The target was a DUF465 domain-containing protein from Alphaproteobacteria.

Target sequence: MNEIEKNHLVKIISRLCHEHRDLKMTIKSMRQTDQHQDIQMQKLINRRDQIKAVIKTLNEKLIPDIIA

Starting nanobody, numbered sequentially along the chain: QVQLQESGGGLVQAGGSLRLSCTTSGFSISLFIDSWFRQAPGEEREFVGEIQGSDGRTRYADSVKGRFTISRDNAKNTFYLQMNSLKTEDTAVYYCARGFRGLDPDELDFYYPWGQGTQVTVSS

This is the structural model for those sequences.
Amino acid sequence: MNEIEKNHLVKIISRLCHEHRDLKMTIKSMRQTDQHQDIQMQKLINRRDQIKAVIKTLNEKLIPDIIA
Amino acid sequence: QVQLQESGGGLVQAGGSLRLSCTTSGFSISLFIDSWFRQAPGEEREFVGEIQGSDGRTRYADSVKGRFTISRDNAKNTFYLQMNSLKTEDTAVYYCARGFRGLDPDELDFYYPWGQGTQVTVSS
Repeated sequence: MNEIEKNHLVKIISRLCHEHRDLKMTIKSMRQTDQHQDIQMQKLINRRDQIKAVIKTLNEKLIPDIIA
Repeated sequence: QVQLQESGGGLVQAGGSLRLSCTTSGFSISLFIDSWFRQAPGEEREFVGEIQGSDGRTRYADSVKGRFTISRDNAKNTFYLQMNSLKTEDTAVYYCARGFRGLDPDELDFYYPWGQGTQVTVSS
């Protein structure tokens, strides 16, 4: 993976980190206002978890180049 | 292996100062966030502060704001933690770690690599 591709991948990961953090904060706020078991909240939880899995997969693509 | 290596830890009296260094080897991307964490015995690893590689913007945990300063020397691939007005509760192993912009510091699994740590002991 060349330098341009690494920079692109890091930018993608950064965007996903922002979205993950925003979802985490939104879900926390919904729980504090008694919006439990809302279908909307469950969709946000699923998306947050999907984003975490994607971040981990993309970060693994960086690890071999960083370690080498 | 790409590594982060902390140095500068030691024993210091309360009210004193200490500067930690974190030197990287290998590839450096300007979009990374360079972070300091600390861990006291029996406690979870705690965010201390960060510096953004692209613009040098910093952020600190409330417990250290005004006392600790993070800086960077790109020519040496090194970033620093200047600790002033040290308190006994600052006693911990200090770690540097590389993260990403937007990362919630509670998500430790997203930080990589980590240094091995340097002990800071603040005596009364």

All structures and binding outcomes were computational predictions, and none was measured.

## Mutant 1: F100R and R101Y

The F100R/R101Y variant was predicted to lose affinity relative to the starting design, the initial baseline. In the binder's CDR3, Phe100 had packed against target Val10, Ile13, Asn59 and Leu62, while Arg101 had contacted target His18 and made a backbone hydrogen bond to Ser14. The mutant could not be placed reliably. A charge facing that largely nonpolar patch was a plausible cause, although the edits were not separated.

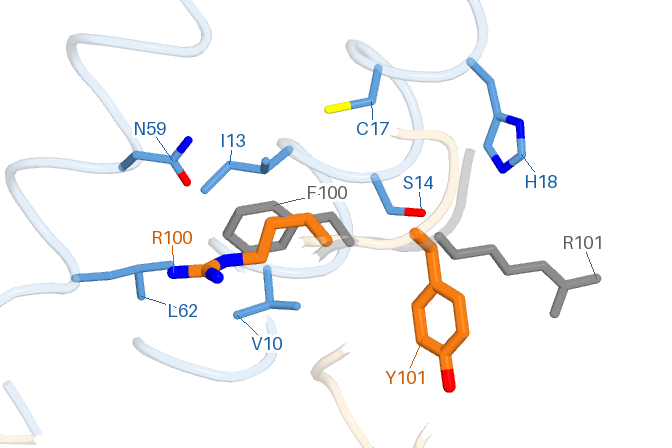
F100R and R101Y, with old side chains in gray, new ones in orange, and target residues including Val10, Ile13, His18 and Leu62 in blue. Dashes in these pictures mark polar contacts in a single prediction; some don't hold up in repeat predictions, and the text doesn't count them.

## Mutant 2: G102P

The modelled interface for G102P was worse than the baseline's. CDR3 Gly102 had only grazed target Ser14, Cys17, His18 and Arg21, and with proline no dependable binding arrangement emerged. Proline's constrained backbone may have distorted the loop beside this helix.

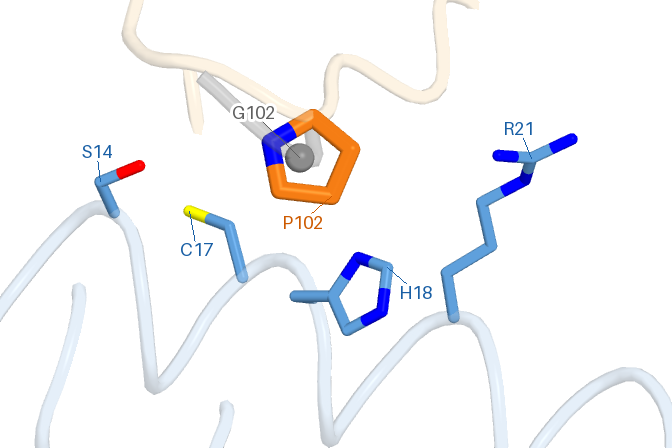
G102P beside target Ser14, Cys17, His18 and Arg21.

## Mutant 3: F27K

With F27K, the binder was expected to be on par with the baseline. CDR1 Phe27 had lightly touched target Glu3 and Lys6, and lysine made no persistent contact, suggesting that this peripheral position contributed little. The edit was not retained.

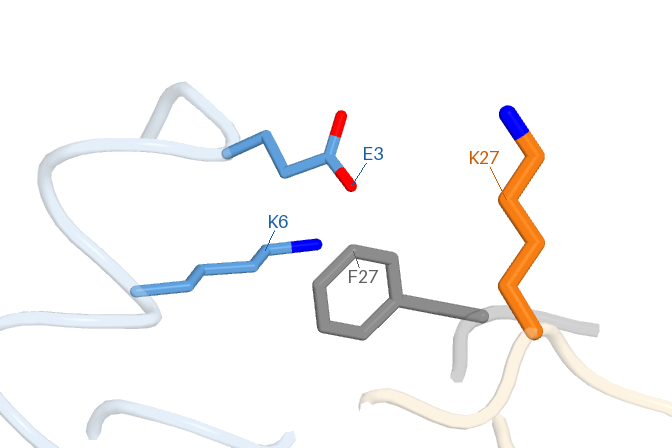
F27K near target Glu3 and Lys6.

## Mutant 4: F32Y

The F32Y variant was predicted to gain affinity and became the baseline. Both aromatic side chains at this CDR1 position rested against target Val10. Tyrosine added a hydroxyl but no identified target hydrogen bond, so the contacts did not explain the gain.

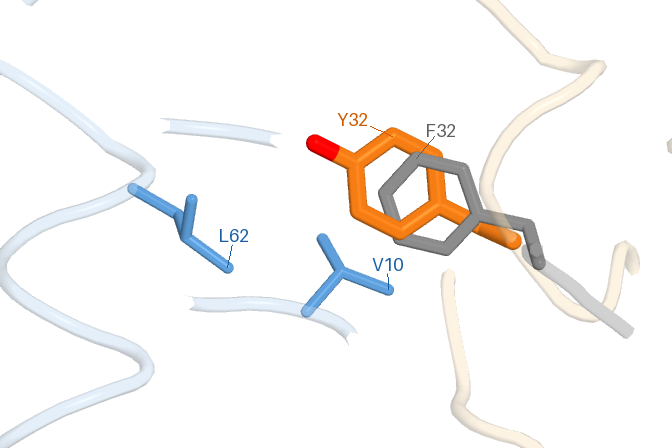
F32Y with target Val10 and Leu62.

## Mutant 5: R98L

The computed interface for R98L fell below the baseline's. CDR3 Arg98 had hydrogen-bonded to target Asn59 and leaned on Ile63, whereas leucine, shorter and without side-chain donors, kept no stable contact. Binder Leu31 gained packing with target Lys6, but binder Tyr32 and Phe110 lost theirs with target Val10 and Lys56, respectively. Arginine may therefore have helped to seat both loops.

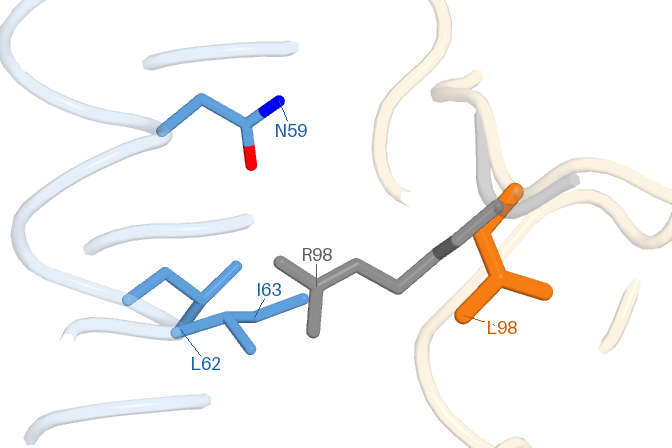
R98L with target Asn59, Leu62 and Ile63.

## Mutant 6: F110S

F110S gave a far poorer predicted binder than the baseline. CDR3 Phe110 had sat among target His20, Lys52, Ile55 and Lys56, with a backbone hydrogen bond to Asn59. The mutant's placement was uncertain. Serine was probably too small and polar for a site lined by isoleucine and the hydrocarbon stems of lysines.

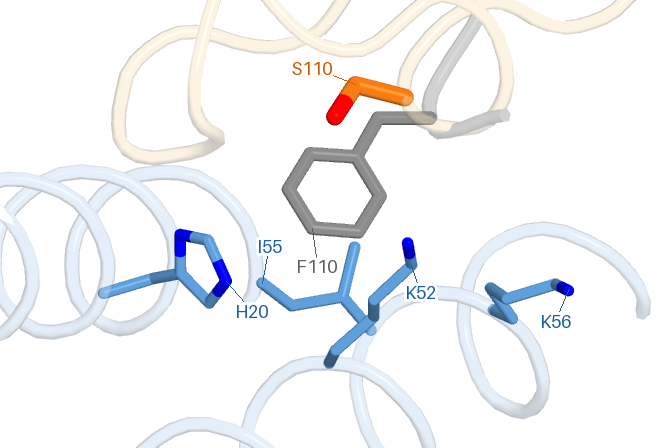
F110S laid onto the baseline's pose, with target His20, Lys52, Ile55 and Lys56.

## Mutant 7: R101H and E107V

The R101H/E107V variant was predicted to lose much of its affinity. In CDR3, His101 lacked arginine's backbone hydrogen bond to target Ser14 and only brushed His18. Binder Val107 gave up glutamate's salt bridges to target Lys24 and Lys52 and scarcely reached His20. Binder Asp106 took over pairing with Lys24, while binder Phe110 lost contact with target Lys56. Poorer charge complementarity probably contributed, but neither edit was isolated.

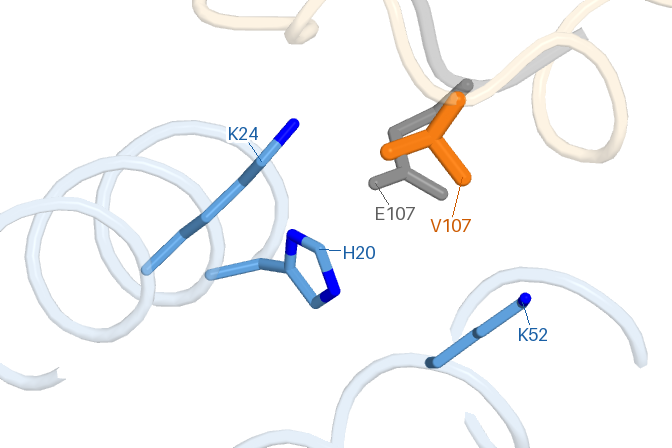
E107V with target His20, Lys24 and Lys52.

## Mutant 8: L31F and R101G

For L31F with R101G, the modelled interface was far worse than the baseline's. CDR1 Leu31 had contacted target Asn7, and CDR3 Arg101 had engaged target Ser14 and His18. No convincing complex was obtained. Added bulk in CDR1, or lost packing and greater flexibility in CDR3, could have been responsible.

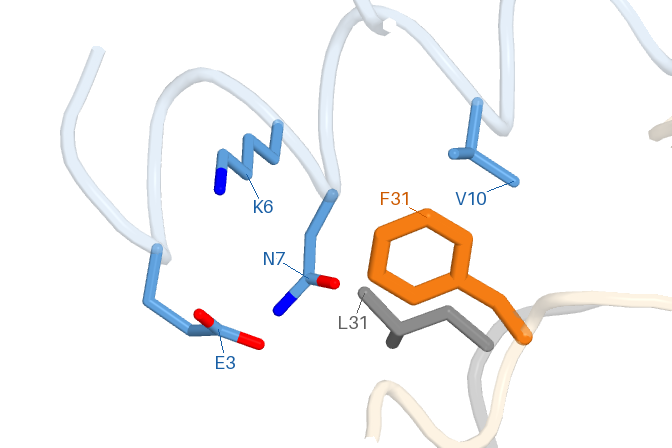
L31F near target Glu3, Lys6, Asn7 and Val10.

## Mutant 9: F100Y and F110W

A binder carrying F100Y and F110W was expected to be much weaker than the baseline. Binder Phe100 had covered the target patch around Ile13 and Leu62, and binder Phe110 the site around Ile55. With both rings enlarged, the binding geometry was unresolved. Either site may have been intolerant of extra size or polarity.

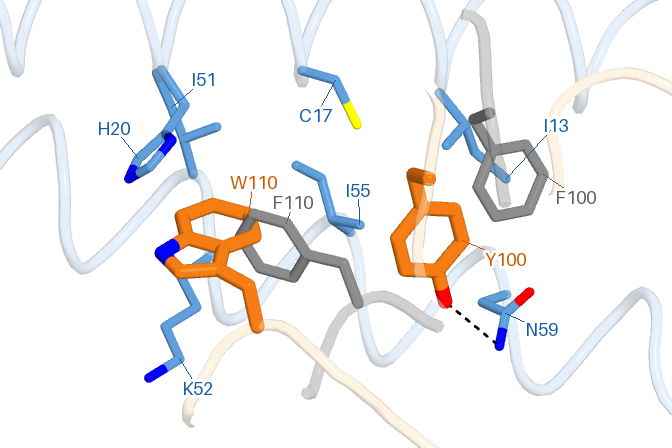
F100Y and F110W with target residues including Ile13, His20, Lys52, Ile55 and Asn59.

## Mutant 10: R101K and L103T

The R101K/L103T variant was predicted to lose affinity. In CDR3, Lys101 preserved arginine's contacts with target Ser14 and His18, but Thr103 only skimmed target Cys17, against which leucine had packed. Binder Phe100 picked up contact with Cys17, and binder Phe110 lost target Lys56. The shorter, more polar threonine seemed the likelier cause, though it was not tested alone.

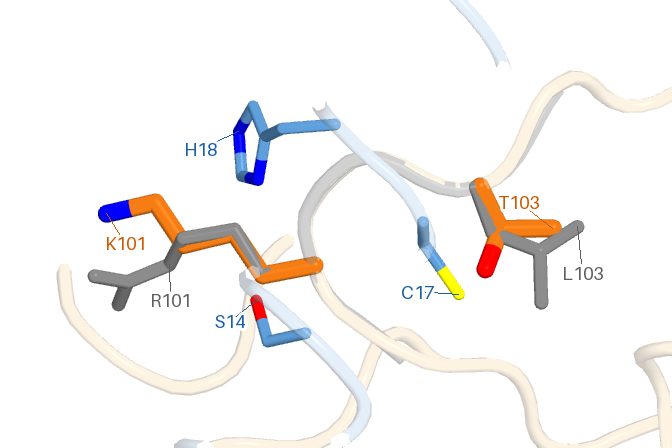
R101K and L103T with target Ser14, Cys17 and His18.

## Mutant 11: L31T and F110Q

The computed interface for L31T with F110Q fell far below the baseline's. The edits replaced the binder's nonpolar partners for target Asn7 and the Ile55 site, respectively, and left no trustworthy pose. Glutamine's polarity may have been unfavorable, as suspected for serine in F110S, but a contribution from L31T could not be excluded.

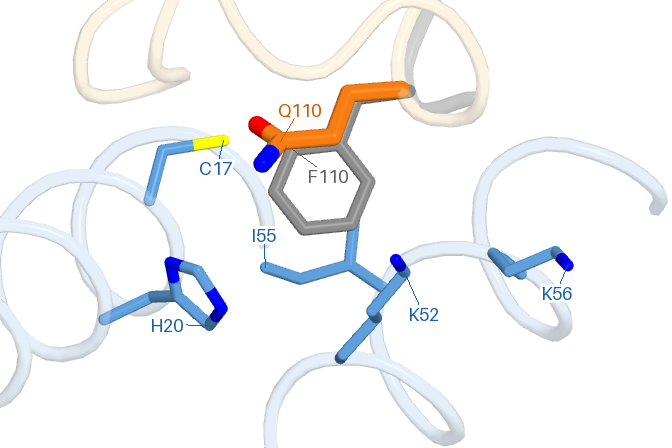
F110Q laid onto the baseline's pose, with target Cys17, His20, Lys52, Ile55 and Lys56.

## Mutant 12: F110L

F110L gave a better predicted binder and joined F32Y in the baseline. Leucine relinquished phenylalanine's contact with target His20 but kept the packing against Lys52, Ile55 and Lys56 and the backbone hydrogen bond to Asn59. Neighboring binder Asp109 gained contact with target Lys56. A smaller side chain that remained hydrophobic may have let CDR3 settle more closely against this helix.

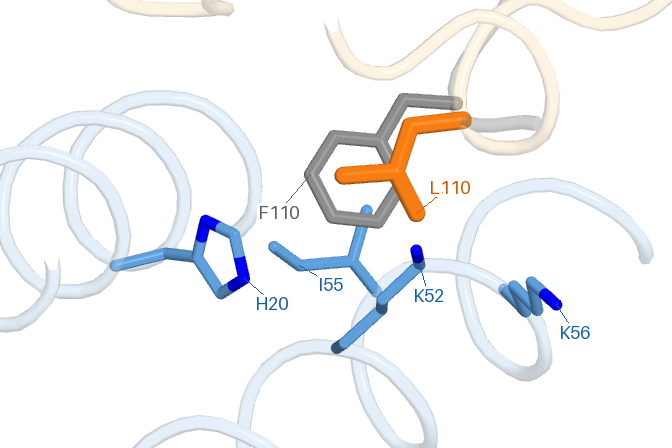
F110L with target His20, Lys52, Ile55 and Lys56.

## Mutant 13: D34M and Y112R

The D34M/Y112R variant was predicted to gain affinity, and both edits entered the baseline. CDR1 position 34 had no lasting target contact before or after. In CDR3, Arg112 kept tyrosine's packing against target Ile63 but not its backbone hydrogen bond to Asn59. Binder Phe100 gained contact with target Val10, while binder Arg98 lost its hydrogen bond to Asn59 and binder Pro113 its packing against Ile63. These changes neither explained the gain nor showed which edit produced it.

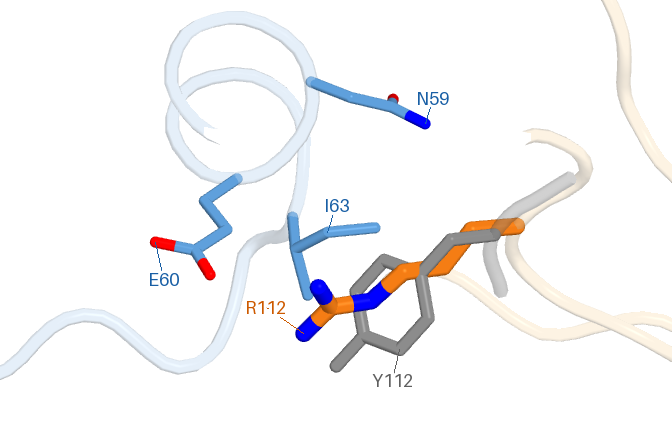
Y112R with target Asn59, Glu60 and Ile63.

## Mutant 14: F100I

The modelled interface for F100I was worse than the baseline's. Binder Phe100 had spanned target Val10, Ile13, Asn59 and Leu62, whereas isoleucine reached only Ile13 and Ser14. Hydrophobicity alone appeared insufficient without the reach to bridge both helical segments.

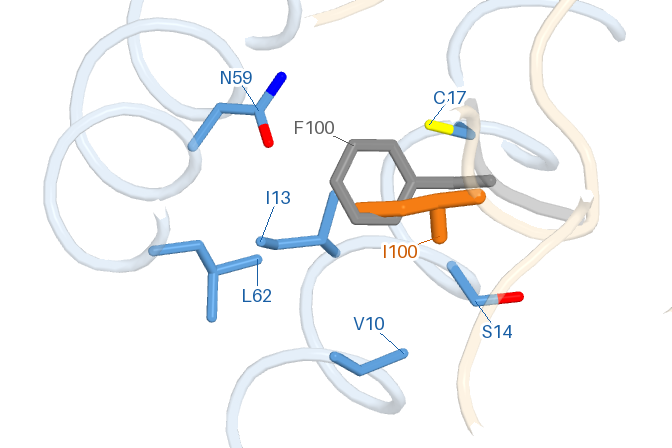
F100I with target Val10, Ile13, Ser14, Cys17, Asn59 and Leu62.

## Mutant 15: F100W and D104E

With F100W and D104E, the binder was expected to be far poorer than the baseline. Tryptophan kept target Ile13, Asn59 and Leu62 but exchanged Val10 for Cys17. At CDR3 position 104, the longer glutamate still lay against target Arg21, and its salt bridge moved there from Lys24. Binder Asp106 paired with Lys24, and binder Glu107 stopped packing against it. Either enlargement might have shifted the loop unfavorably.

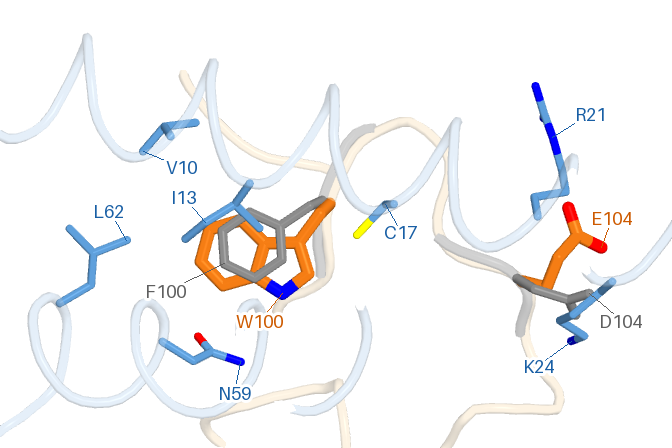
F100W and D104E with target residues including Val10, Ile13, Cys17, Arg21 and Lys24.

## Mutant 16: L110M

The L110M variant was predicted to keep the baseline's affinity and was not adopted. Methionine retained packing against target Lys52 and Ile55 and the backbone hydrogen bond to Asn59, trading Lys56 for His20. The site appeared to accept either medium-sized nonpolar side chain.

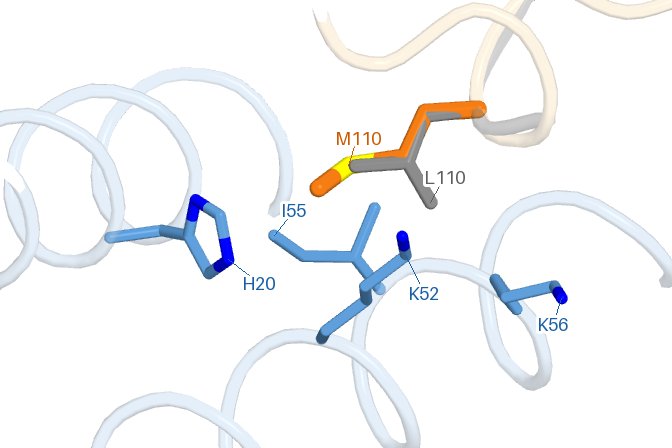
L110M with target His20, Lys52, Ile55 and Lys56.

## Mutant 17: L110Y

The computed interface for L110Y was much worse than the baseline's. Tyrosine contacted the same target residues as methionine and added a hydrogen bond to His20, while binder Glu107 lost its packing against target Lys24. Accommodating a rigid ring with a polar tip probably cost more than the new bond returned.

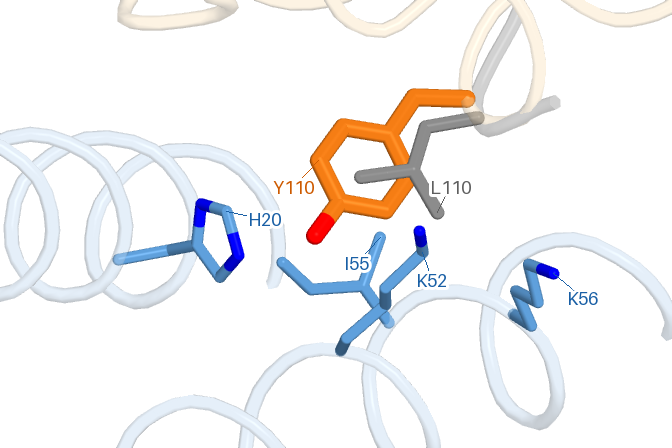
L110Y with target His20, Lys52, Ile55 and Lys56.

## Mutant 18: G102A

G102A left predicted binding level with the baseline and was not carried forward. Where glycine had made only glancing contact, alanine packed against target Cys17 and His18 and formed a backbone hydrogen bond to Arg21. Adjacent binder Arg101, however, lost its interactions with target Ser14 and His18, so the gains and losses may have cancelled.

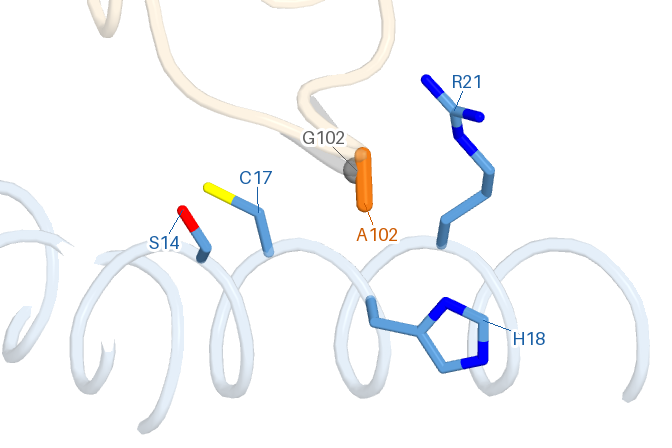
G102A with target Ser14, Cys17, His18 and Arg21.

## Mutant 19: E107F

The E107F variant was predicted to lose affinity. Phenylalanine lay against target His20, Lys24 and Lys52 but could not reproduce glutamate's salt bridges to the lysines. Binder Asp106 paired with Lys24 instead, and binder Leu110 lost its backbone hydrogen bond to target Asn59. At this basic patch, packing seemed a poor substitute for negative charge.

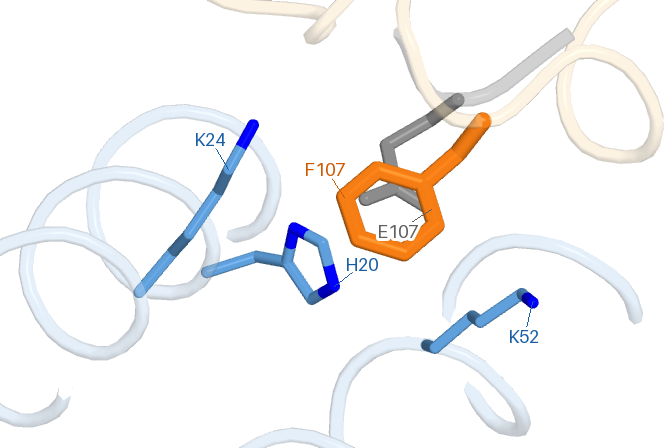
E107F with target His20, Lys24 and Lys52.

## Final design and target preferences

The best design was mutant 13, which carried F32Y, D34M, F110L and Y112R. It had a confidently modelled interface and was predicted to bind far better than the starting nanobody.

Final sequence: QVQLQESGGGLVQAGGSLRLSCTTSGFSISLYIMSWFRQAPGEEREFVGEIQGSDGRTRYADSVKGRFTISRDNAKNTFYLQMNSLKTEDTAVYYCARGFRGLDPDELDLYRPWGQGTQVTVSS

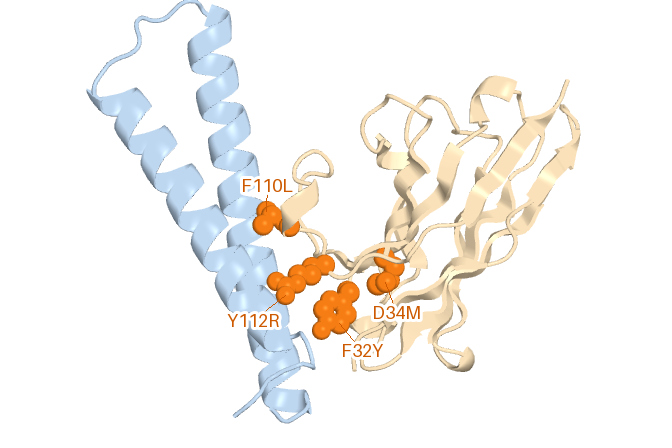
The final complex, with the target in pale blue, the binder in pale orange, and side chains differing from the start as orange spheres.

The predictions favored an interface carried by CDR3, with hydrophobic anchors of particular sizes. Binder position 100 was best served by phenylalanine, bridging target Val10, Ile13, Asn59 and Leu62, and position 110 by leucine or methionine against target Lys52 and Ile55. Acidic side chains suited the target's lysines: binder Asp104, Glu107 and Asp109 together paired with target Lys24, Lys52 and Lys56.

Around this core, binder Tyr32 met target Val10, binder Arg101 and Leu103 lined target Ser14, Cys17 and His18, and binder Arg112 and framework Val2 covered target Ile63. Met34 and Arg112 were supported only as a pair. Arginine was preferred to leucine at binder position 98, and glycine or alanine suited position 102.

The predictions disfavored isoleucine at binder position 100, proline at 102, loss of the acid at 107, and serine or tyrosine at 110. Larger or charged residues at 100, and glutamine or tryptophan at 110, also fared poorly, although only in combination with other edits.